User: The target is a PaaI family thioesterase from Actinomadura, possibly just one domain of it. Where does this minibinder sit?
Target: MTVKPEEILRDDFAPWVLELGLVVEEVAEDGTVVLRLPWSDRLAREGGALSGQALMAAADTAVVIAVSVAKGGFVPMTTVQLSTSFQRPVMGRDVLVGVHLSKLGRTLAFAEIDMTVGGTTVAHASAVYAILE
Starting binder: SQEEEEFMKRVLRAILDGVIDGEINLEEYIALVKGIPNPVAPALAIEVADNHPDASPDLRARVREGLSQ

Modelled complex:
């Protein structure tokens, strides 16, 4: 079974999500997925910090990728809960978006998302997704 | 709309299945449903539970009690 997360990211998301420019960095055997959100001035808010909306969109996308990889291909799902803590501003730096699936059932996925710059957490999210059969 | 209700029922069924499958307990189920900002979600969740073939009468009653607050 070969799942190509770059193809899912390219083919199964809305065009504005593609404009984030997310890059798949890692898909580990334990199901951990890391995406990179490249810095772009157009994602910064007034004052120069990366917008929280960009971080939340990256986290949401990464969870969909992680669940789809774990299920062996893209599955339709919807966010039930995404709760994000913004801990440090991001200024002109790429963000690594790391996803761990703490539970994956038939119809629910629970994810923890650690967003880092240079190994330091800048945001953390917890999420619940409904998998729609 | 009718389409929006049917989609919401699919989501609510997925959450209830999590209880039936043992992935979450009833308290977690109630919290997730109440966290949905759509004001009709509790009533739809009760309907979904009442019509779920694998939901016991006791589960249906607990769902109704927990979401009728």
């Amino acid at each position: 079974m070969t799942v190509k997360p770059e193809e899912i990211l390219r083919d199964d998301f809305a065009p504005w999500v593609l404009e984030l420019g997310l890059v798949v960095e890692e898909v580990a055997e334990d199901g951990t997925v890391v995406l990179r959100l490249p810095w772009s001035d157009r994602l910064a808010r007034e004052g120069g910090a990366l917008s929280g909306q960009a971080l939340m969109a990256a986290a949401d996308t990464a969870v969909v990728i992680a669940v789809s990889v774990a299920k062996g291909g893209f599955v339709p799902m919807t966010t039930v809960q995404l709760s994000t803590s913004f801990q440090r501003p991001v200024m002109g730096r790429d963000v690594l978006v790391g996803v761990h699936l703490s539970k994956l059932g038939r119809t629910l996925a629970f994810a923890e998302i650690d967003m880092t710059v240079g190994g330091t957490t800048v945001a953390h999210a917890s999420a619940v997704y409904a998998i729609l059969e | 709309s009718q389409e929006e209700e049917e989609f919401m029922k699919r989501v609510l069924r997925a959450i209830l299945d999590g209880v039936i499958d043992g992935e979450i307990n009833l308290e977690e189920y109630i919290a997730l449903v109440k966290g949905i900002p759509n004001p009709v979600a509790p009533a739809l969740a009760i309907e979904v539970a009442d019509n779920h073939p694998d939901a016991s009468p006791d589960l249906r009653a607990r769902v109704r009690e927990g979401l009728s607050q």

Advisor: On target strands carrying Thr78, Val80, Lys103, Leu108, Phe110, Val128 and Ala130, and on loops carrying Arg106, Thr107 and Leu132. All structures and outcomes here are computed, not measured.

User: Any binding benefit from mutating the binder's aspartate 17 to glutamate and valine 40 to asparagine?

Advisor: Yes, a predicted benefit, making this the running best. In helix 1, Glu17 keeps the salt bridge to target Arg106 but stops packing against Thr107. Position 40, in helix 3, makes no steady contact either way. Glutamate's reach may help, though neither mutation is tested alone.

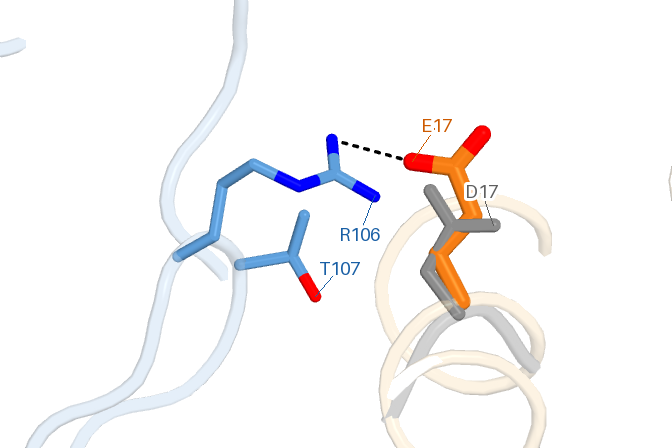
Aspartate 17 to glutamate near Arg106 and Thr107, with the old side chain gray, the new orange and target residues blue. Each close-up shows one of several predicted models, with close polar atoms joined by dashes; only those that persist from model to model count as bonds in the text.

User: What happens to binding with arginine 10 to lysine, alanine 14 to valine and glutamate 17 to methionine?

Advisor: It is predicted to get much weaker. Along helix 1, Lys10 lets go of target Leu132, Val14 loses the backbone hydrogen bond to Thr107, and uncharged Met17 cannot pair with Arg106. New hydrogen bonds from binder Glu23 apparently don't compensate.

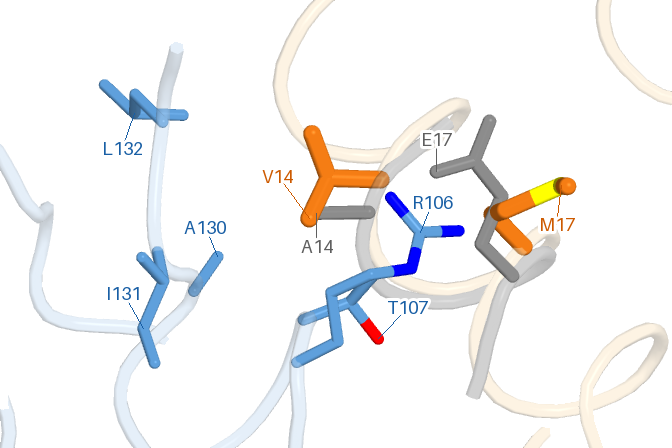
Alanine 14 to valine and glutamate 17 to methionine near target Arg106, Thr107 and Ala130.

User: Claim: the aspartate 21 to tyrosine mutant binds better than the running best. Agree or disagree?

Advisor: Disagree; it is predicted to bind worse. Tyr21, in helix 1, rests against target Arg106 and Thr107, but both Asp21's and Glu17's salt bridges to Arg106 disappear. Charge pairing seems to suit this arginine better.

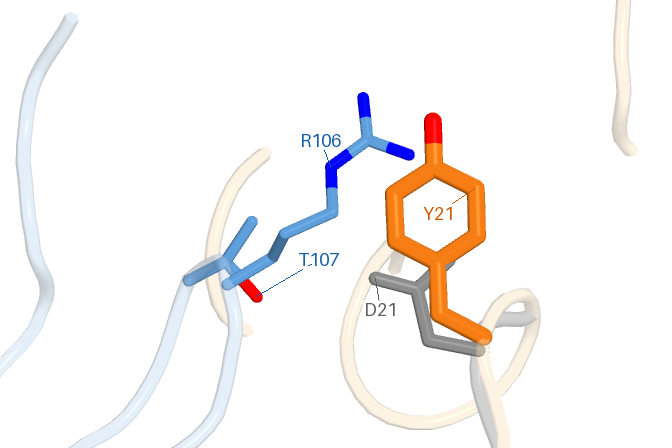
Aspartate 21 to tyrosine near target Arg106 and Thr107.

User: Any benefit from glutamate 23 to leucine?

Advisor: Yes, a predicted gain, and it becomes the running best. This loop residue keeps its backbone hydrogen bond to target Lys103 and its contact with Gly105. Leucine adds packing against Lys103 and Leu108, probably burying nonpolar surface.

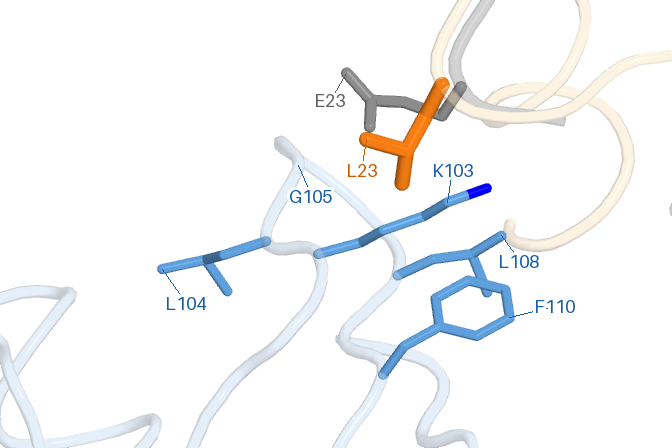
Glutamate 23 to leucine near target Lys103, Gly105 and Leu108.

User: What happens with arginine 10 to lysine and leucine 23 back to glutamate?

Advisor: Modelled binding weakens. Glu23 gives up the packing against target Lys103 and Leu108, while Lys10 only grazes Leu132. The reversal alone could explain this, so lysine's share is unclear.

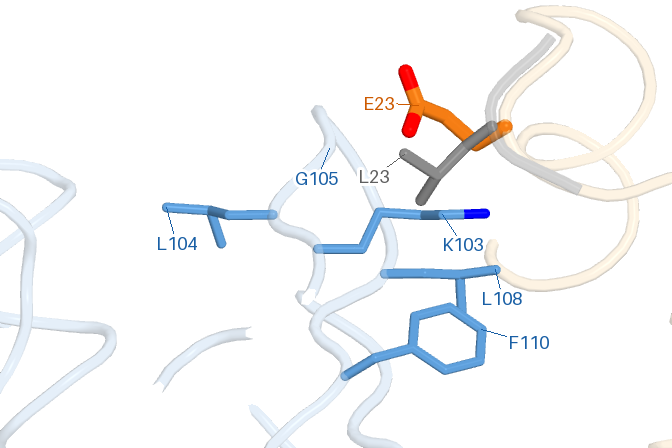
Leucine 23 to glutamate near target Lys103 and Leu108.

User: Claim: phenylalanine 7 to tyrosine with leucine 32 to tyrosine beats the running best. Agree?

Advisor: Disagree; predicted binding is far worse. Tyr7, in helix 1, hydrogen-bonds to target Thr78 instead of packing there. Tyr32, in helix 2, shifts from target Val128 to Val80. Binder Ala14 leaves Ala130, and binder Glu28 loses its salt bridge to Lys103, suggesting that added bulk disturbs the fit.

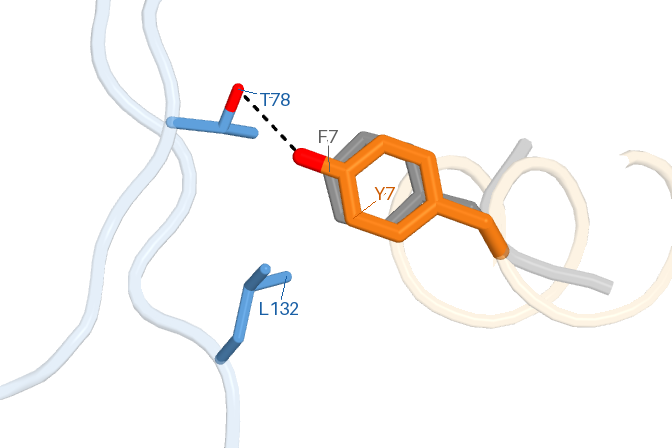
Phenylalanine 7 to tyrosine near target Thr78 and Leu132.

User: Any benefit from arginine 10 to phenylalanine and glutamate 17 to leucine?

Advisor: None; the pair is a large predicted liability. Phe10 adds contact with target Ala130, but binder Phe7 loses Leu132. Leu17 lies against Arg106 without a salt bridge, which may outweigh both the new packing and the removal of a negative charge near target Glu133.

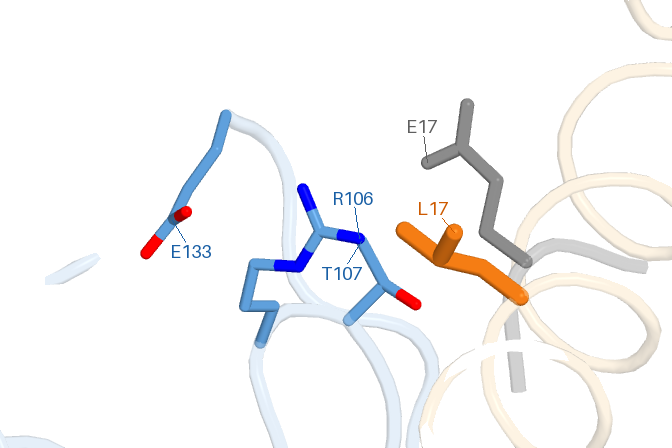
Glutamate 17 to leucine near target Arg106, Thr107 and Glu133.

User: What happens with isoleucine 15 to leucine?

Advisor: Predicted binding is roughly unchanged, so the running best stays. This helix 1 side chain moves from target Val80 to Leu108, apparently an even hydrophobic trade.

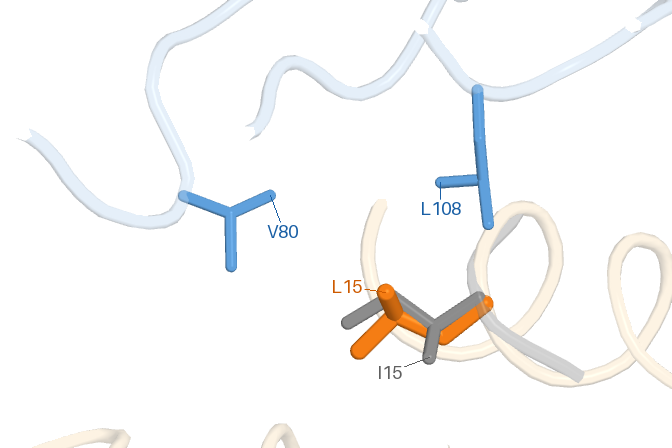
Isoleucine 15 to leucine near target Val80 and Leu108.

User: Claim: combining phenylalanine 7 to methionine, isoleucine 15 to leucine and glutamate 65 to arginine improves on the running best. Agree?

Advisor: Agree, it is predicted to bind better, and all three carry forward. Met7 keeps target Leu132 but leaves Thr78, Leu15 again moves to Leu108, and binder Val11 gains Ala130. Position 65, in helix 4, has no steady contact. Flexible methionine may let helix 1 settle, but its contribution isn't isolated.

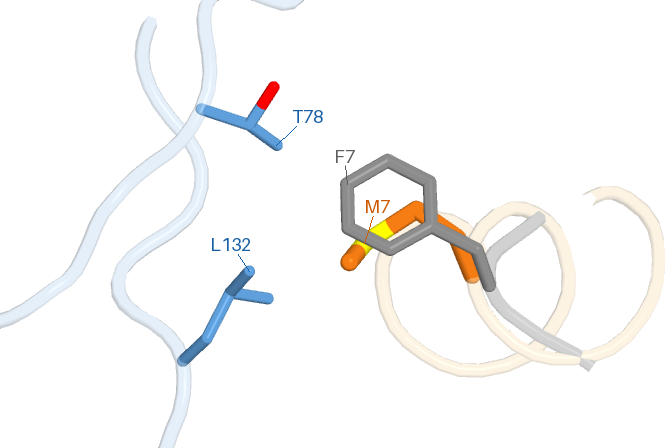
Phenylalanine 7 to methionine near target Thr78 and Leu132.

User: Any benefit from glutamate 17 to histidine and isoleucine 24 to methionine?

Advisor: None; predicted binding drops sharply. His17 offers target Arg106 a hydrogen bond in place of a salt bridge, and binder Asp21's bridge also goes. Met24, in the loop, still touches target Leu108 and Phe110, but binder Val11 and Ala14 lose Ala130. Either mutation could be responsible.

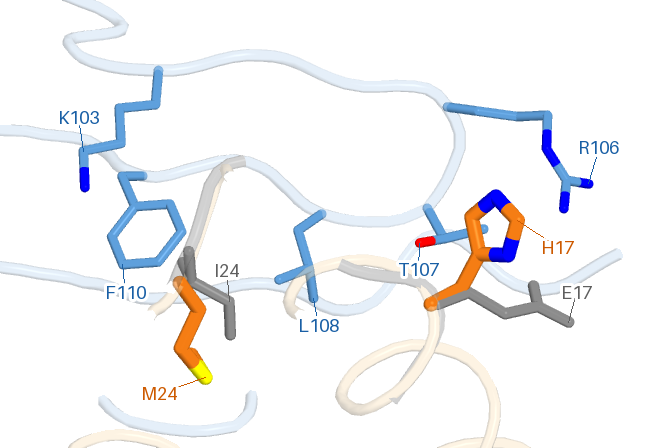
Glutamate 17 to histidine and isoleucine 24 to methionine near target Arg106, Leu108 and Phe110.

User: What happens with alanine 14 to arginine, glutamate 17 to arginine and leucine 23 to alanine?

Advisor: Predicted binding gets much weaker, with no reliable placement on the target. Plausibly, Arg14 crowds target Thr107 and Ala130, Arg17 repels its former partner Arg106, and Ala23 sacrifices leucine's packing.

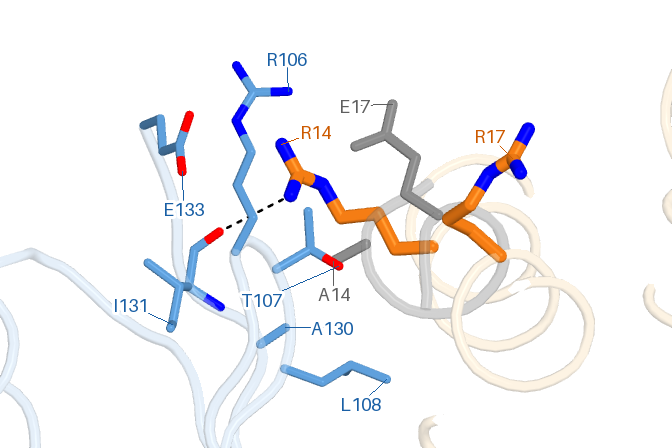
Alanine 14 and glutamate 17 each to arginine near target Arg106, Thr107 and Ala130.

User: Claim: alanine 14 to valine with isoleucine 24 to methionine binds better than the running best. Agree?

Advisor: Disagree; it is expected to bind far worse. Val14 reaches target Leu108 but again lacks the backbone hydrogen bond to Thr107. Binder Met24 and Leu15 both lose Leu108. Branched valine may wedge the helix away, though methionine could share the blame.

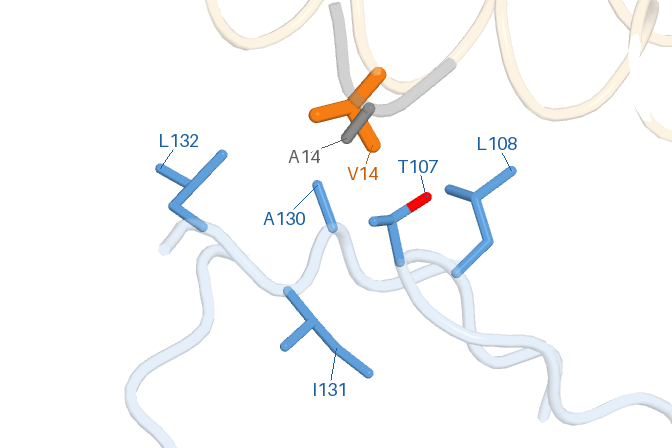
Alanine 14 to valine near target Thr107, Leu108 and Ala130.

User: Any benefit from glycine 18 to leucine?

Advisor: None; it is a severe predicted liability, leaving no trustworthy binding position. Gly18, in helix 1, only brushes target Thr107 and Leu108, probably across a gap too narrow for leucine.

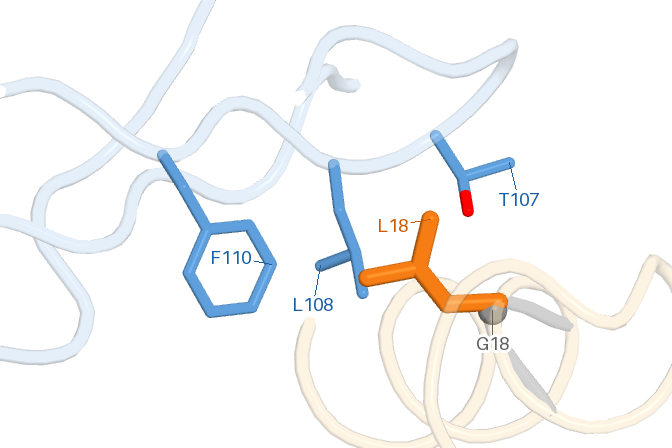
Glycine 18 to leucine, overlaid on the running best's pose, near target Thr107 and Leu108.

User: What happens with arginine 10 to isoleucine, isoleucine 24 to tryptophan and leucine 32 to isoleucine?

Advisor: Modelled binding falls steeply, and the docking becomes uncertain. The original residues cover target Leu132, Leu108, Phe110 and Val128. Tryptophan may be too large beside Leu108 and Phe110, but the three effects can't be separated.

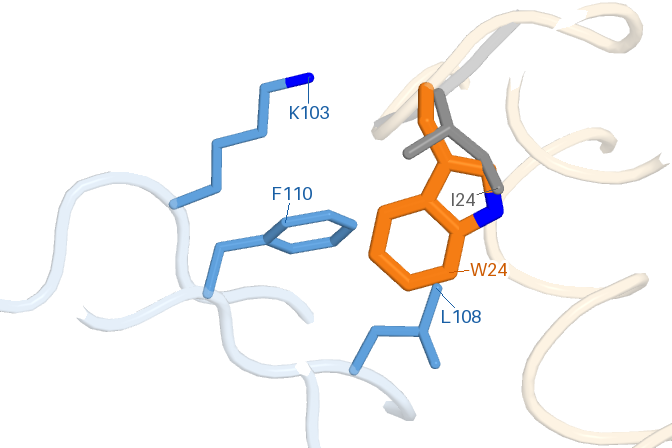
Isoleucine 24 to tryptophan, overlaid on the running best's pose, near target Leu108 and Phe110.

User: Claim: valine 11 to alanine with alanine 14 to aspartate outdoes the running best. Agree?

Advisor: Disagree; predicted binding is far worse, with no dependable arrangement of the complex. Both original helix 1 residues contact target Ala130. Ala11 probably leaves a gap, while Asp14 would put a charge against nonpolar surface.

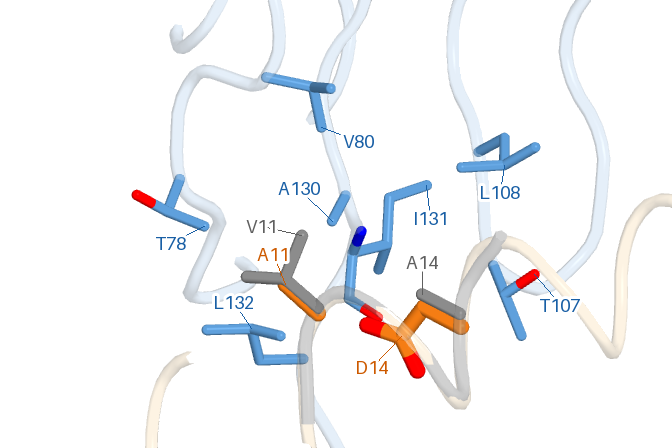
Valine 11 to alanine and alanine 14 to aspartate, overlaid on the running best's pose, near target Thr107 and Ala130.

User: Any benefit from leucine 15 to alanine?

Advisor: None; it is a predicted liability. Alanine scarcely reaches target Leu108, where leucine packs. With isoleucine and leucine about equal, this position seems to need hydrophobic bulk.

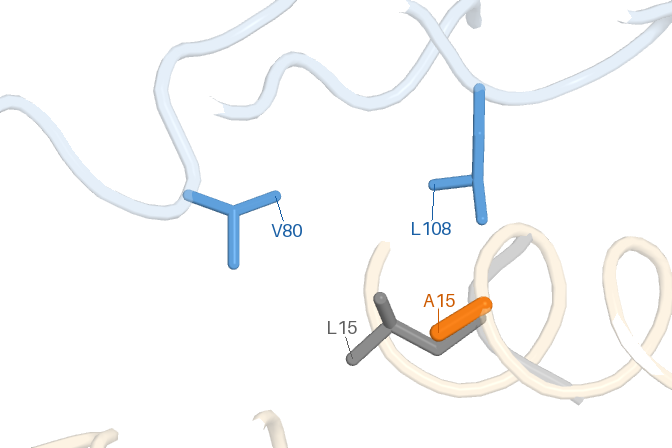
Leucine 15 to alanine near target Val80 and Leu108.

User: What happens with leucine 32 to lysine?

Advisor: Binding is predicted to get much weaker. Lysine trades packing against target Phe110 and Val128 for a hydrogen bond to Gln81, and binder Leu23 loses its backbone bond to Lys103. A charged side chain seems a poor cover for this hydrophobic patch.

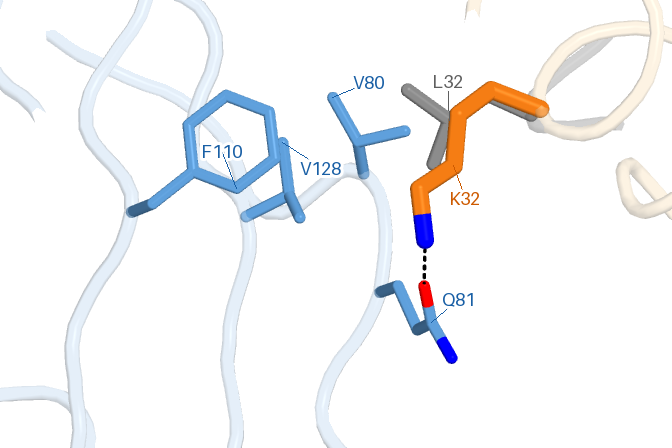
Leucine 32 to lysine near target Gln81, Phe110 and Val128.

User: Which design comes out best overall?

Advisor: The one carrying Met7, Leu15, Glu17, Leu23, Asn40 and Arg65. It is predicted to bind far better than the start, with a confidently modelled interface.
Final binder: SQEEEEMMKRVLRALLEGVIDGLINLEEYIALVKGIPNPNAPALAIEVADNHPDASPDLRARVRRGLSQ

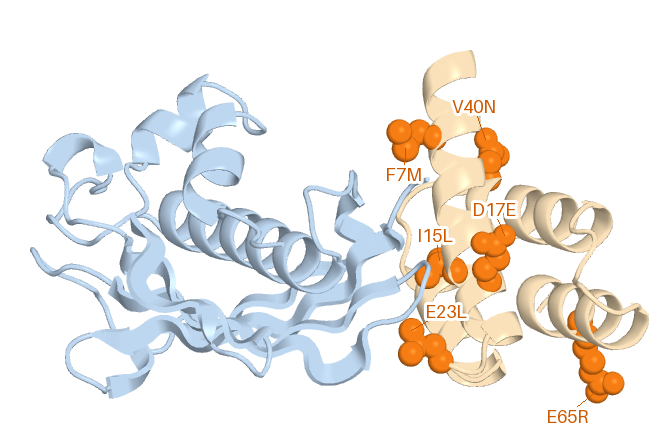
The final complex, with the target pale blue, the binder pale orange and side chains differing from the start as orange spheres.

User: What does this target want from a binder?

Advisor: The predictions favor hydrophobic coverage of its strands: binder Leu15, Leu23 and Ile24 on target Leu108, Ile24 and Leu32 on Phe110, Leu32 on Val128, and Val11 on Ala130. They favor acidic residues around that patch, with binder Glu17 and Asp21 pairing with target Arg106, and Glu28 with Lys103. Binder Met7 and Arg10 cover target Leu132, while the backbones of Ala14 and Leu23 hydrogen-bond to Thr107 and Lys103.

They also favor keeping binder Ala14 and Gly18 small. Avoid bulk at 18, charge at 32, a tiny side chain at 15 and loss of the acid at 21. Enlarging 14, replacing Ile24 or removing the acid at 17 also looks costly, though that evidence comes only from combined mutations.